# Fitting a nanobody to a charged helical surface

Charged and polar side chains are already well served by water, so a binder that covers them must offer equally good partners in the right places. That is the problem posed by this DUF5082 domain-containing protein from Staphylococcus, whose helical site mixes acids, bases and serines. All structures and binding outcomes here are computed rather than measured.

Target: MVDMSNKGELIKKRVELQNKKESVASDISDLKSKKERLEKAKQSAEQIKDDYQNQKNSYNNVEISESNWKGERRKDNDEKKEDLDDAIKQYGDKYKDIIDKFNDDISKLSKDISSLEDKLDGINNSIKALDQEIENA

Starting nanobody: QVQLVESGGGLVRTGGSLRLSCAASGSDVDPARRKWYRQAPGLQREWIATIGGAENNRYASSVEGRFTGSRENEETVYLYLNNLEPEDTAVYYCEVILEDSPTRYWGQGTQVTVSS

Co-folded model of the target and the binder:
């Protein structure tokens, strides 16, 4: 008697693996889409930071003449410049932190995508082996 | 933390249609990673759909062309079940995946029963 129940069980397992393959493939697609959106957001933040750095360089090239700036007016100007320098630094530091967070998130997504791609390869190999068993059954 | 409710199930005749709803909220919920599963008694849970937006919806081959997913907003997605057959009888679950954790959450599910 031919073992028809064994071939039927193999075919059922193949259907289950195909469903798992399709699910993992959909997860990979979603994570890649999210990664692409984050990469675009990071590029935008980098452009803003570069524009800010150019403005900061133009500001830092402003020199206060040593001519007759004396007394309270020179002190007031120096104090306002120091306050502005502090604000400029804080602004730049915030964008660096934002870009660092993007890099961290993108790196985590890359690791997750790679892990799922390894899982997909494993499922594909299992389906290939199972197809051979079904053919020989 | 994660509040998740599936609804919209019921009893329908062969060829009928239903709209299932999945409402999920929480600070860690990733709205782009909403998935539908179903499980009939005695069978393994089957992936049905992944809702990622209009262009990124994916469907299991067993339901493609009959089921359609959509996203209403960041908290709510729908699954439209069309041309239902008795083999579609199952409890339907919505799965939420947290951004920072491998933890997956399902609600209690919503029963779909398709009669001859």
């Amino acid at each position: 008697m031919v073992d028809m129940s064994n071939k039927g069980e193999l075919i059922k397992k193949r259907v289950e693996l195909q469903n798992k393959k399709e699910s993992v493939a959909s997860d990979i697609s979603d994570l890649k889409s999210k990664k692409e959106r984050l990469e675009k957001a990071k590029q935008s933040a980098e452009q803003i930071k570069d524009d800010y750095q150019n403005q900061k360089n133009s500001y830092n090239n402003v020199e206060i003449s040593e001519s007759n700036w004396k007394g309270e007016r020179r002190k007031d100007n120096d104090e306002k410049k120091e306050d502005l320098d502090d604000a400029i630094k804080q602004y730049g530091d915030k964008y660096k932190d934002i870009i660092d967070k993007f890099n961290d998130d993108i790196s985590k997504l890359s690791k997750d995508i790679s892990s799922l791609e390894d899982k997909l390869d494993g499922i594909n190999n299992s389906i290939k082996a199972l197809d051979q068993e079904i053919e020989n059954a | 933390q994660v509040q998740l409710v599936e609804s919209g199930g019921g009893l329908v005749r062969t060829g009928g249609s239903l709209r299932l709803s999945c409402a999920a909220s929480g600070s860690d919920v990733d709205p782009a990673r909403r998935k539908w599963y179903r499980q009939a008694p005695g069978l393994q849970r089957e992936w049905i759909a992944t809702i990622g937006g209009a262009e990124n919806n994916r469907y299991a081959s067993s339901v493609e062309g009959r089921f359609t997913g959509s996203r209403e907003n960041e908290e709510t997605v729908y699954l439209y079940l069309n041309n239902l057959e008795p083999e579609d009888t199952a409890v339907y679950y919505c799965e939420v995946i947290l951004e920072d954790s491998p933890t997956r959450y399902w609600g209690q599910g919503t029963q779909v029963t398709v009669s001859s």

Residues are numbered sequentially along each chain, not by an antibody scheme. Each candidate carries swaps in the template, the best nanobody so far, and is compared with it.

## G53V

The predicted effect of G53V on binding is strongly detrimental. Binder Gly53, in CDR2, has no steady target contact, and the valine variant finds no reliable placement. The loop may have little room for branching.

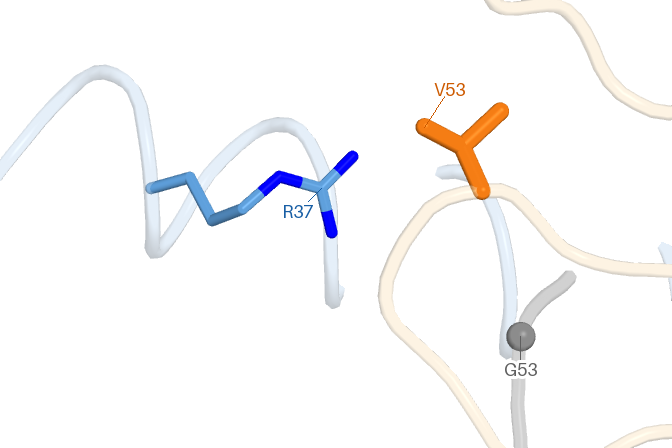
G53V on the template's pose near target Arg37, with the old side chain gray, the new orange and target residues blue. These views use one predicted model apiece and draw its polar contacts as dashes; the text follows the consensus of the predictions, so the two can differ.

## G53V, A54G and P102L

This variant is predicted to bind worse. Binder positions 53 and 54 make no steady contact before or after, while Leu102 in CDR3 only grazes target Lys108. Binder Asn56 loses its hydrogen bond to target Ser33, a possible cost. Val53 does permit a pose in this combination.

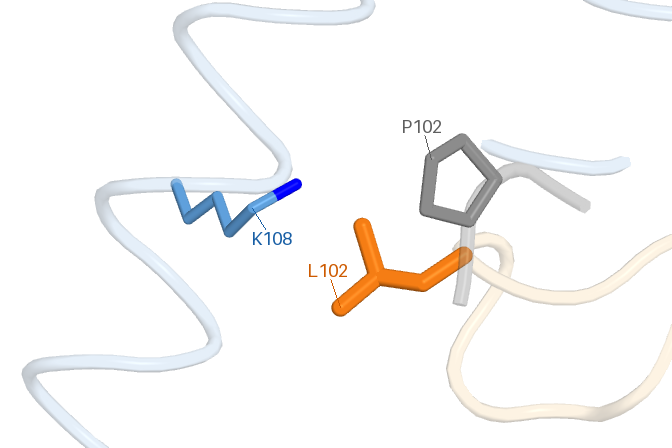
P102L near target Lys108, with the template laid onto the new pose.

## R33Q, R58K and Y59G

The computed outcome is a large loss of binding. In the template, CDR1's Arg33 brushes target Leu31, CDR2's Arg58 rests against target Ser26, and Tyr59 has no steady contact. The variant cannot be placed confidently, and no single swap can be blamed.

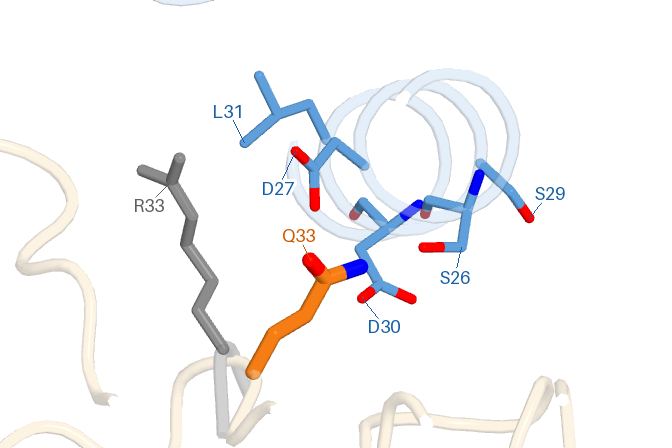
R33Q on the template's pose, near target Ser26, Asp27, Asp30 and Leu31.

## E99M

The modelled effect of E99M is detrimental, leaving no dependable pose. Binder Glu99, in CDR3, forms a salt bridge with target Lys34. Methionine has similar reach but no charge, so the missing ion pair is the likely cause.

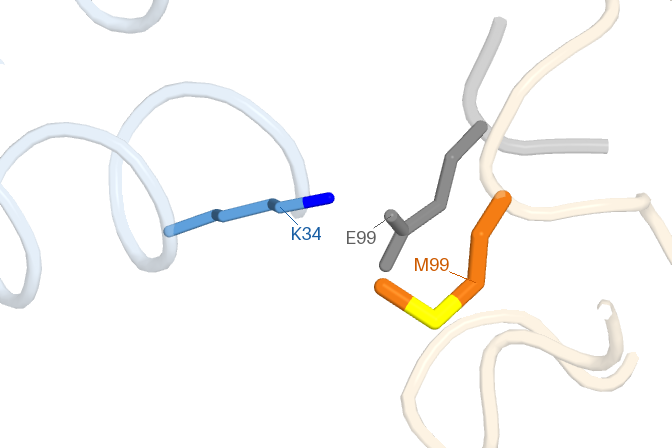
E99M beside target Lys34.

## D30N, T50D and G52V

This variant is expected to bind far worse and has no convincing pose. Binder Asp30 has no steady contact, Thr50 hydrogen-bonds to target Ser26, and Gly52 skims target Asp30. An acid at 50 might repel nearby target Asp27, though the swaps' effects cannot be separated.

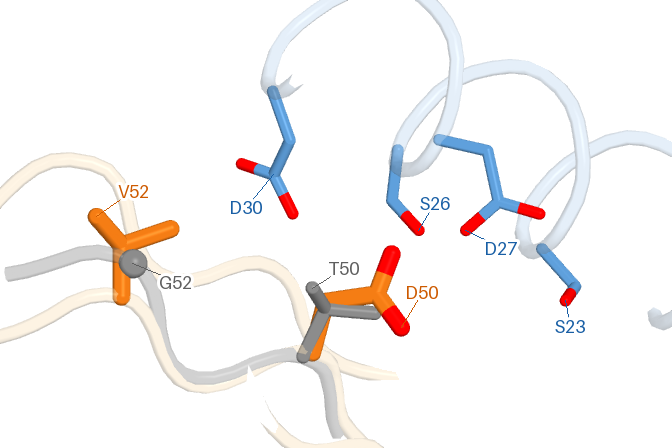
T50D and G52V on the template's pose, near target Ser23, Ser26, Asp27 and Asp30.

## N56R

The predicted outcome of N56R is a large loss of binding. Binder Asn56 hydrogen-bonds to target Ser33, whereas the arginine variant has no settled placement. Arginine can donate hydrogen bonds too, but may be too long here.

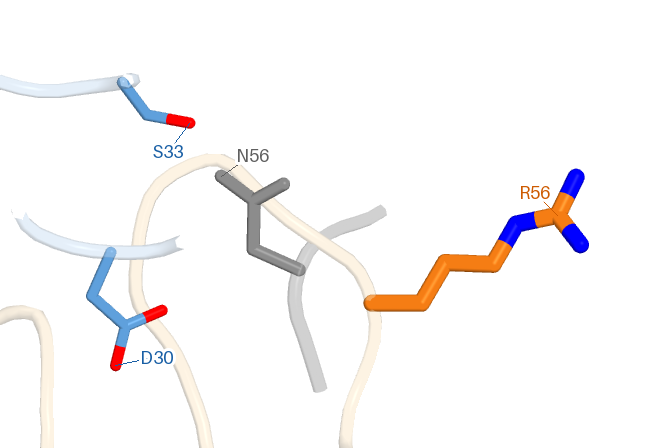
N56R near target Asp30 and Ser33.

## K35I

The computed effect of K35I is strongly detrimental. Binder Lys35, in CDR1, forms a salt bridge with target Asp27. Isoleucine offers that carboxylate no partner, which probably explains why no trustworthy pose emerges.

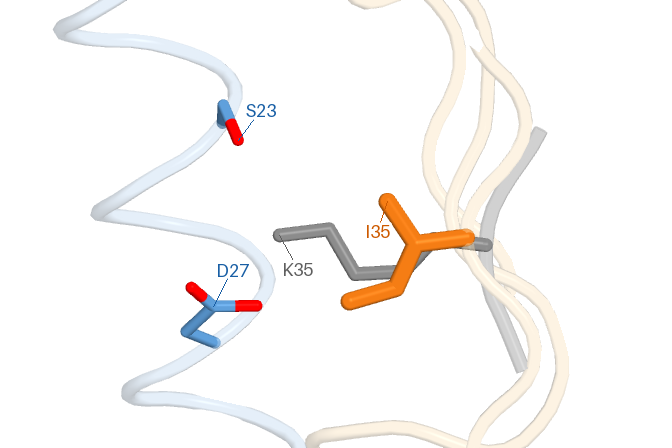
K35I on the template's pose, near target Ser23 and Asp27.

## G52A

The G52A variant is predicted to bind about as well. Glycine and alanine both just brush target Asp30, so the added methyl seems tolerated but unhelpful. The template keeps Gly52.

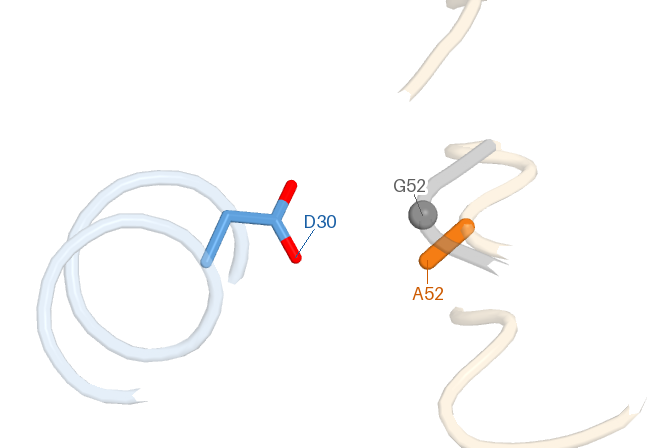
G52A beside target Asp30.

## N56P

The modelled outcome of N56P is a large loss of binding, with no reliable pose. Proline cannot replace the side-chain hydrogen bond to target Ser33, and it constrains the backbone. Together with N56R, this suggests the position needs a compact polar group.

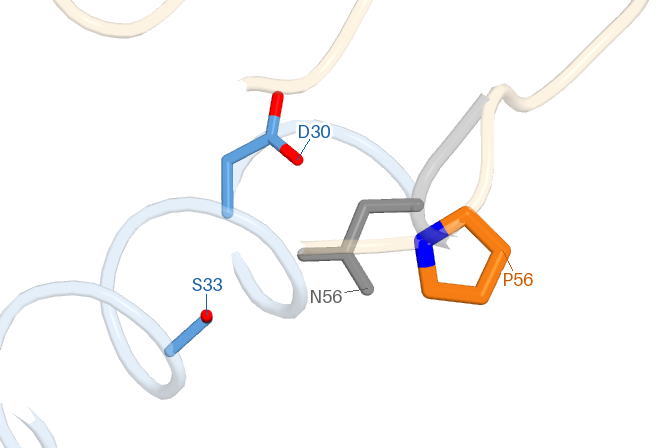
N56P on the template's pose, near target Asp30 and Ser33.

## N56K, R58K and Y59N

The predicted effect is strongly detrimental, and the variant's placement is uncertain. These CDR2 swaps replace the partners of target Ser33 (Asn56) and Ser26 (Arg58), plus Tyr59, which has no steady contact. Lysine at 56 may share arginine's length problem, but is not tested alone.

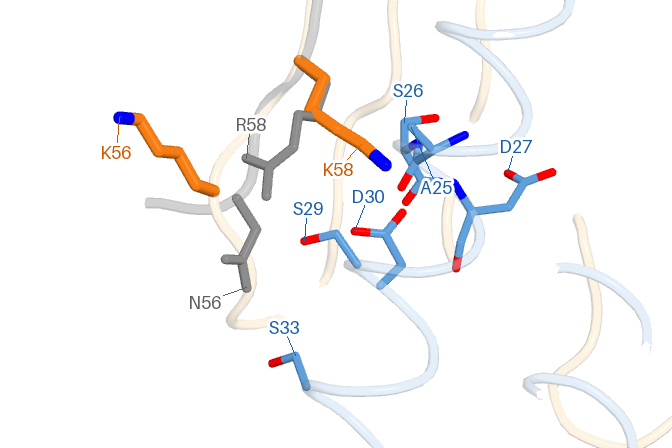
R58K and N56K on the template's pose, near target Ser26, Ser29, Asp30 and Ser33.

## P31D, A54G and E99D

This variant is predicted to bind better and becomes the template. Binder Pro31 has no steady contact, but aspartate at this CDR1 position forms salt bridges with target Lys34 and Arg37. The shorter Asp99 keeps its bridge to Lys34, and binder Gly54 now grazes Arg37.

Binder Gly53 also gains a backbone hydrogen bond to target Asp30, and Thr50 settles against target Ser26. Matching this basic patch with acids plausibly helps, though no swap can claim the gain alone.

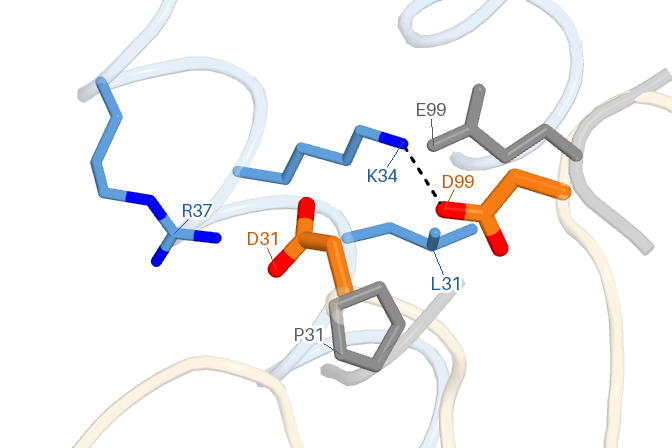
E99D and P31D near target Leu31, Lys34 and Arg37.

## K35Q, T50S and D99L

The computed outcome is a large loss of binding, without a credible pose. In the template, Lys35 engages target Ser23 and Asp27, Thr50 holds target Ser26, and Asp99 pairs with target Lys34. Serine keeps a hydroxyl, but glutamine and leucine are uncharged, so losing both salt bridges is a likely explanation.

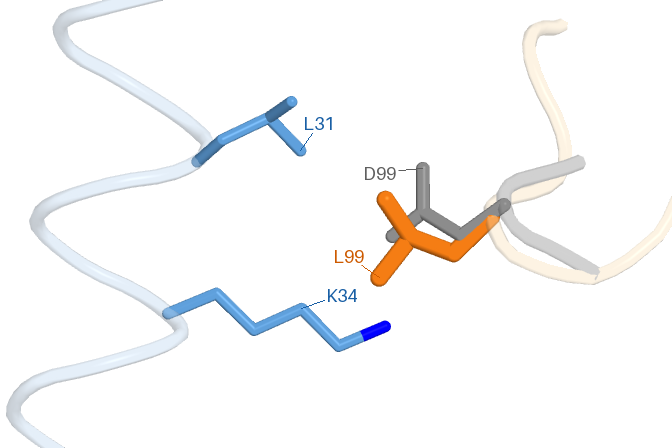
D99L on the template's pose, near target Leu31 and Lys34.

## V29S, R34F and D99I

The expected effect on binding is strongly detrimental. Binder positions 29 and 34, in CDR1, have no steady contact before or after. Ile99 trades the salt bridge for packing against target Lys34 and Leu109. Binder Arg33 gains contact with target Leu31, but Gly53 loses its hydrogen bond. Nonpolar contact seems a poor substitute, although the CDR1 swaps may contribute.

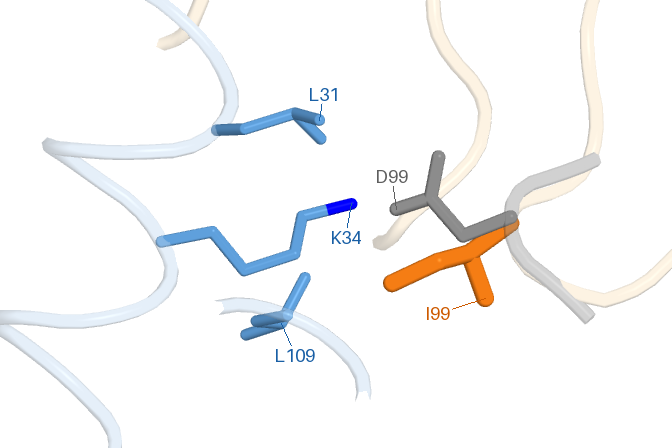
D99I near target Leu31, Lys34 and Leu109.

## E55G

The E55G variant is predicted to bind better and becomes the template. Neither residue at this CDR2 position steadily touches the target, so direct contacts do not explain the gain. Glycine might relax the loop, or removing an acid might ease repulsion from the target's aspartates.

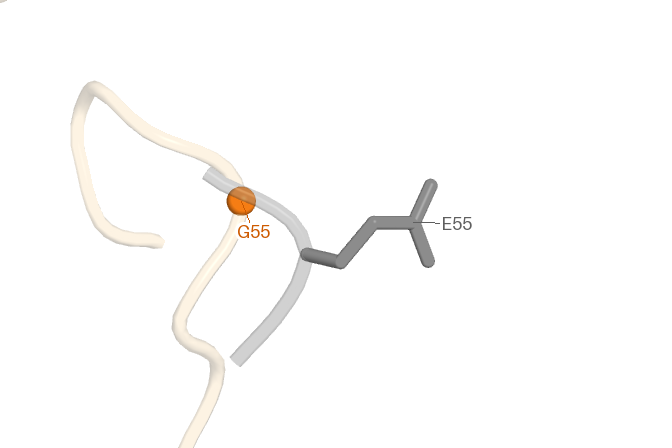
E55G, with no target residue close enough to draw.

## D28T, G53V and P102L

The modelled outcome is a loss of binding. Binder positions 28 and 102 make no steady contact either way. Val53 gives up glycine's backbone hydrogen bond to target Asp30 and merely brushes Asp30 and Arg37. Binder Arg33 also loses the salt bridge and packing it has with target Asp30 in the template. Disruption around that aspartate plausibly explains the loss.

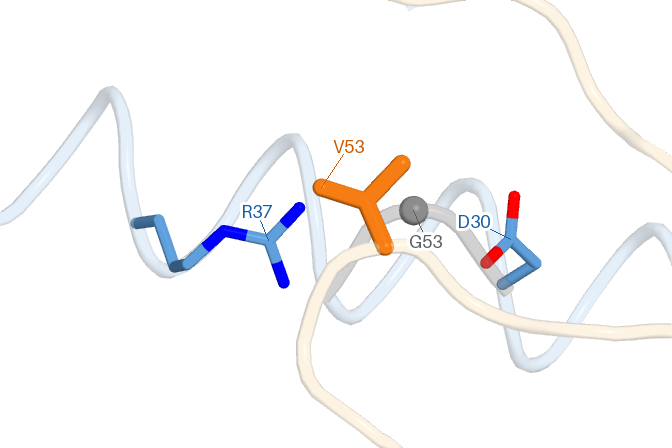
G53V near target Asp30 and Arg37.

## What the target asks of a binder

The best design carries P31D, A54G, E55G and E99D. It is predicted to bind far better than the start, with a moderately confident interface.

Final nanobody: QVQLVESGGGLVRTGGSLRLSCAASGSDVDDARRKWYRQAPGLQREWIATIGGGGNNRYASSVEGRFTGSRENEETVYLYLNNLEPEDTAVYYCEVILDDSPTRYWGQGTQVTVSS

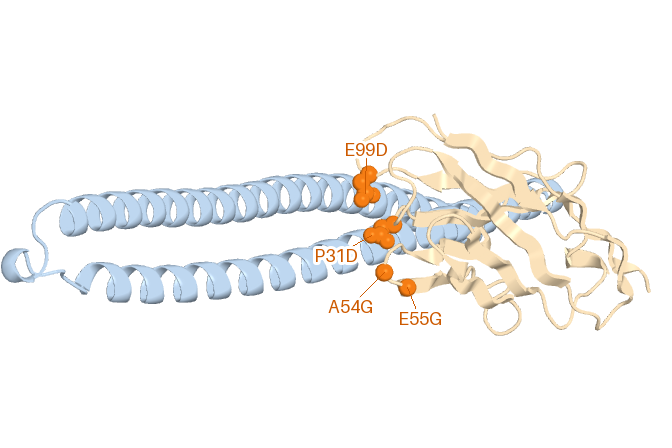
The final complex, with target pale blue, binder pale orange and changed side chains as orange spheres.

The predictions favor matched charges. Binder Lys35 pairs with target Asp27, Arg33 with target Asp27 and Asp30, and an acid at 99 with target Lys34. Binder Asp31 arrives with an improvement, but its salt bridges are not among the final contacts.

The target's serines take polar partners: binder Thr50 hydrogen-bonds to Ser26, while Asn56 and Arg58 bond to Ser29 in the final model. In the framework, Trp47 covers target Glu22, Ser23 and Ser26, and Ser61 hydrogen-bonds to Glu22, though neither is varied.

The predictions also favor a glycine-rich CDR2, with Gly53's backbone meeting target Asp30. They argue against valine at binder position 53, long basic residues or proline at 56, and nonpolar replacements for the charges at 35 and 99.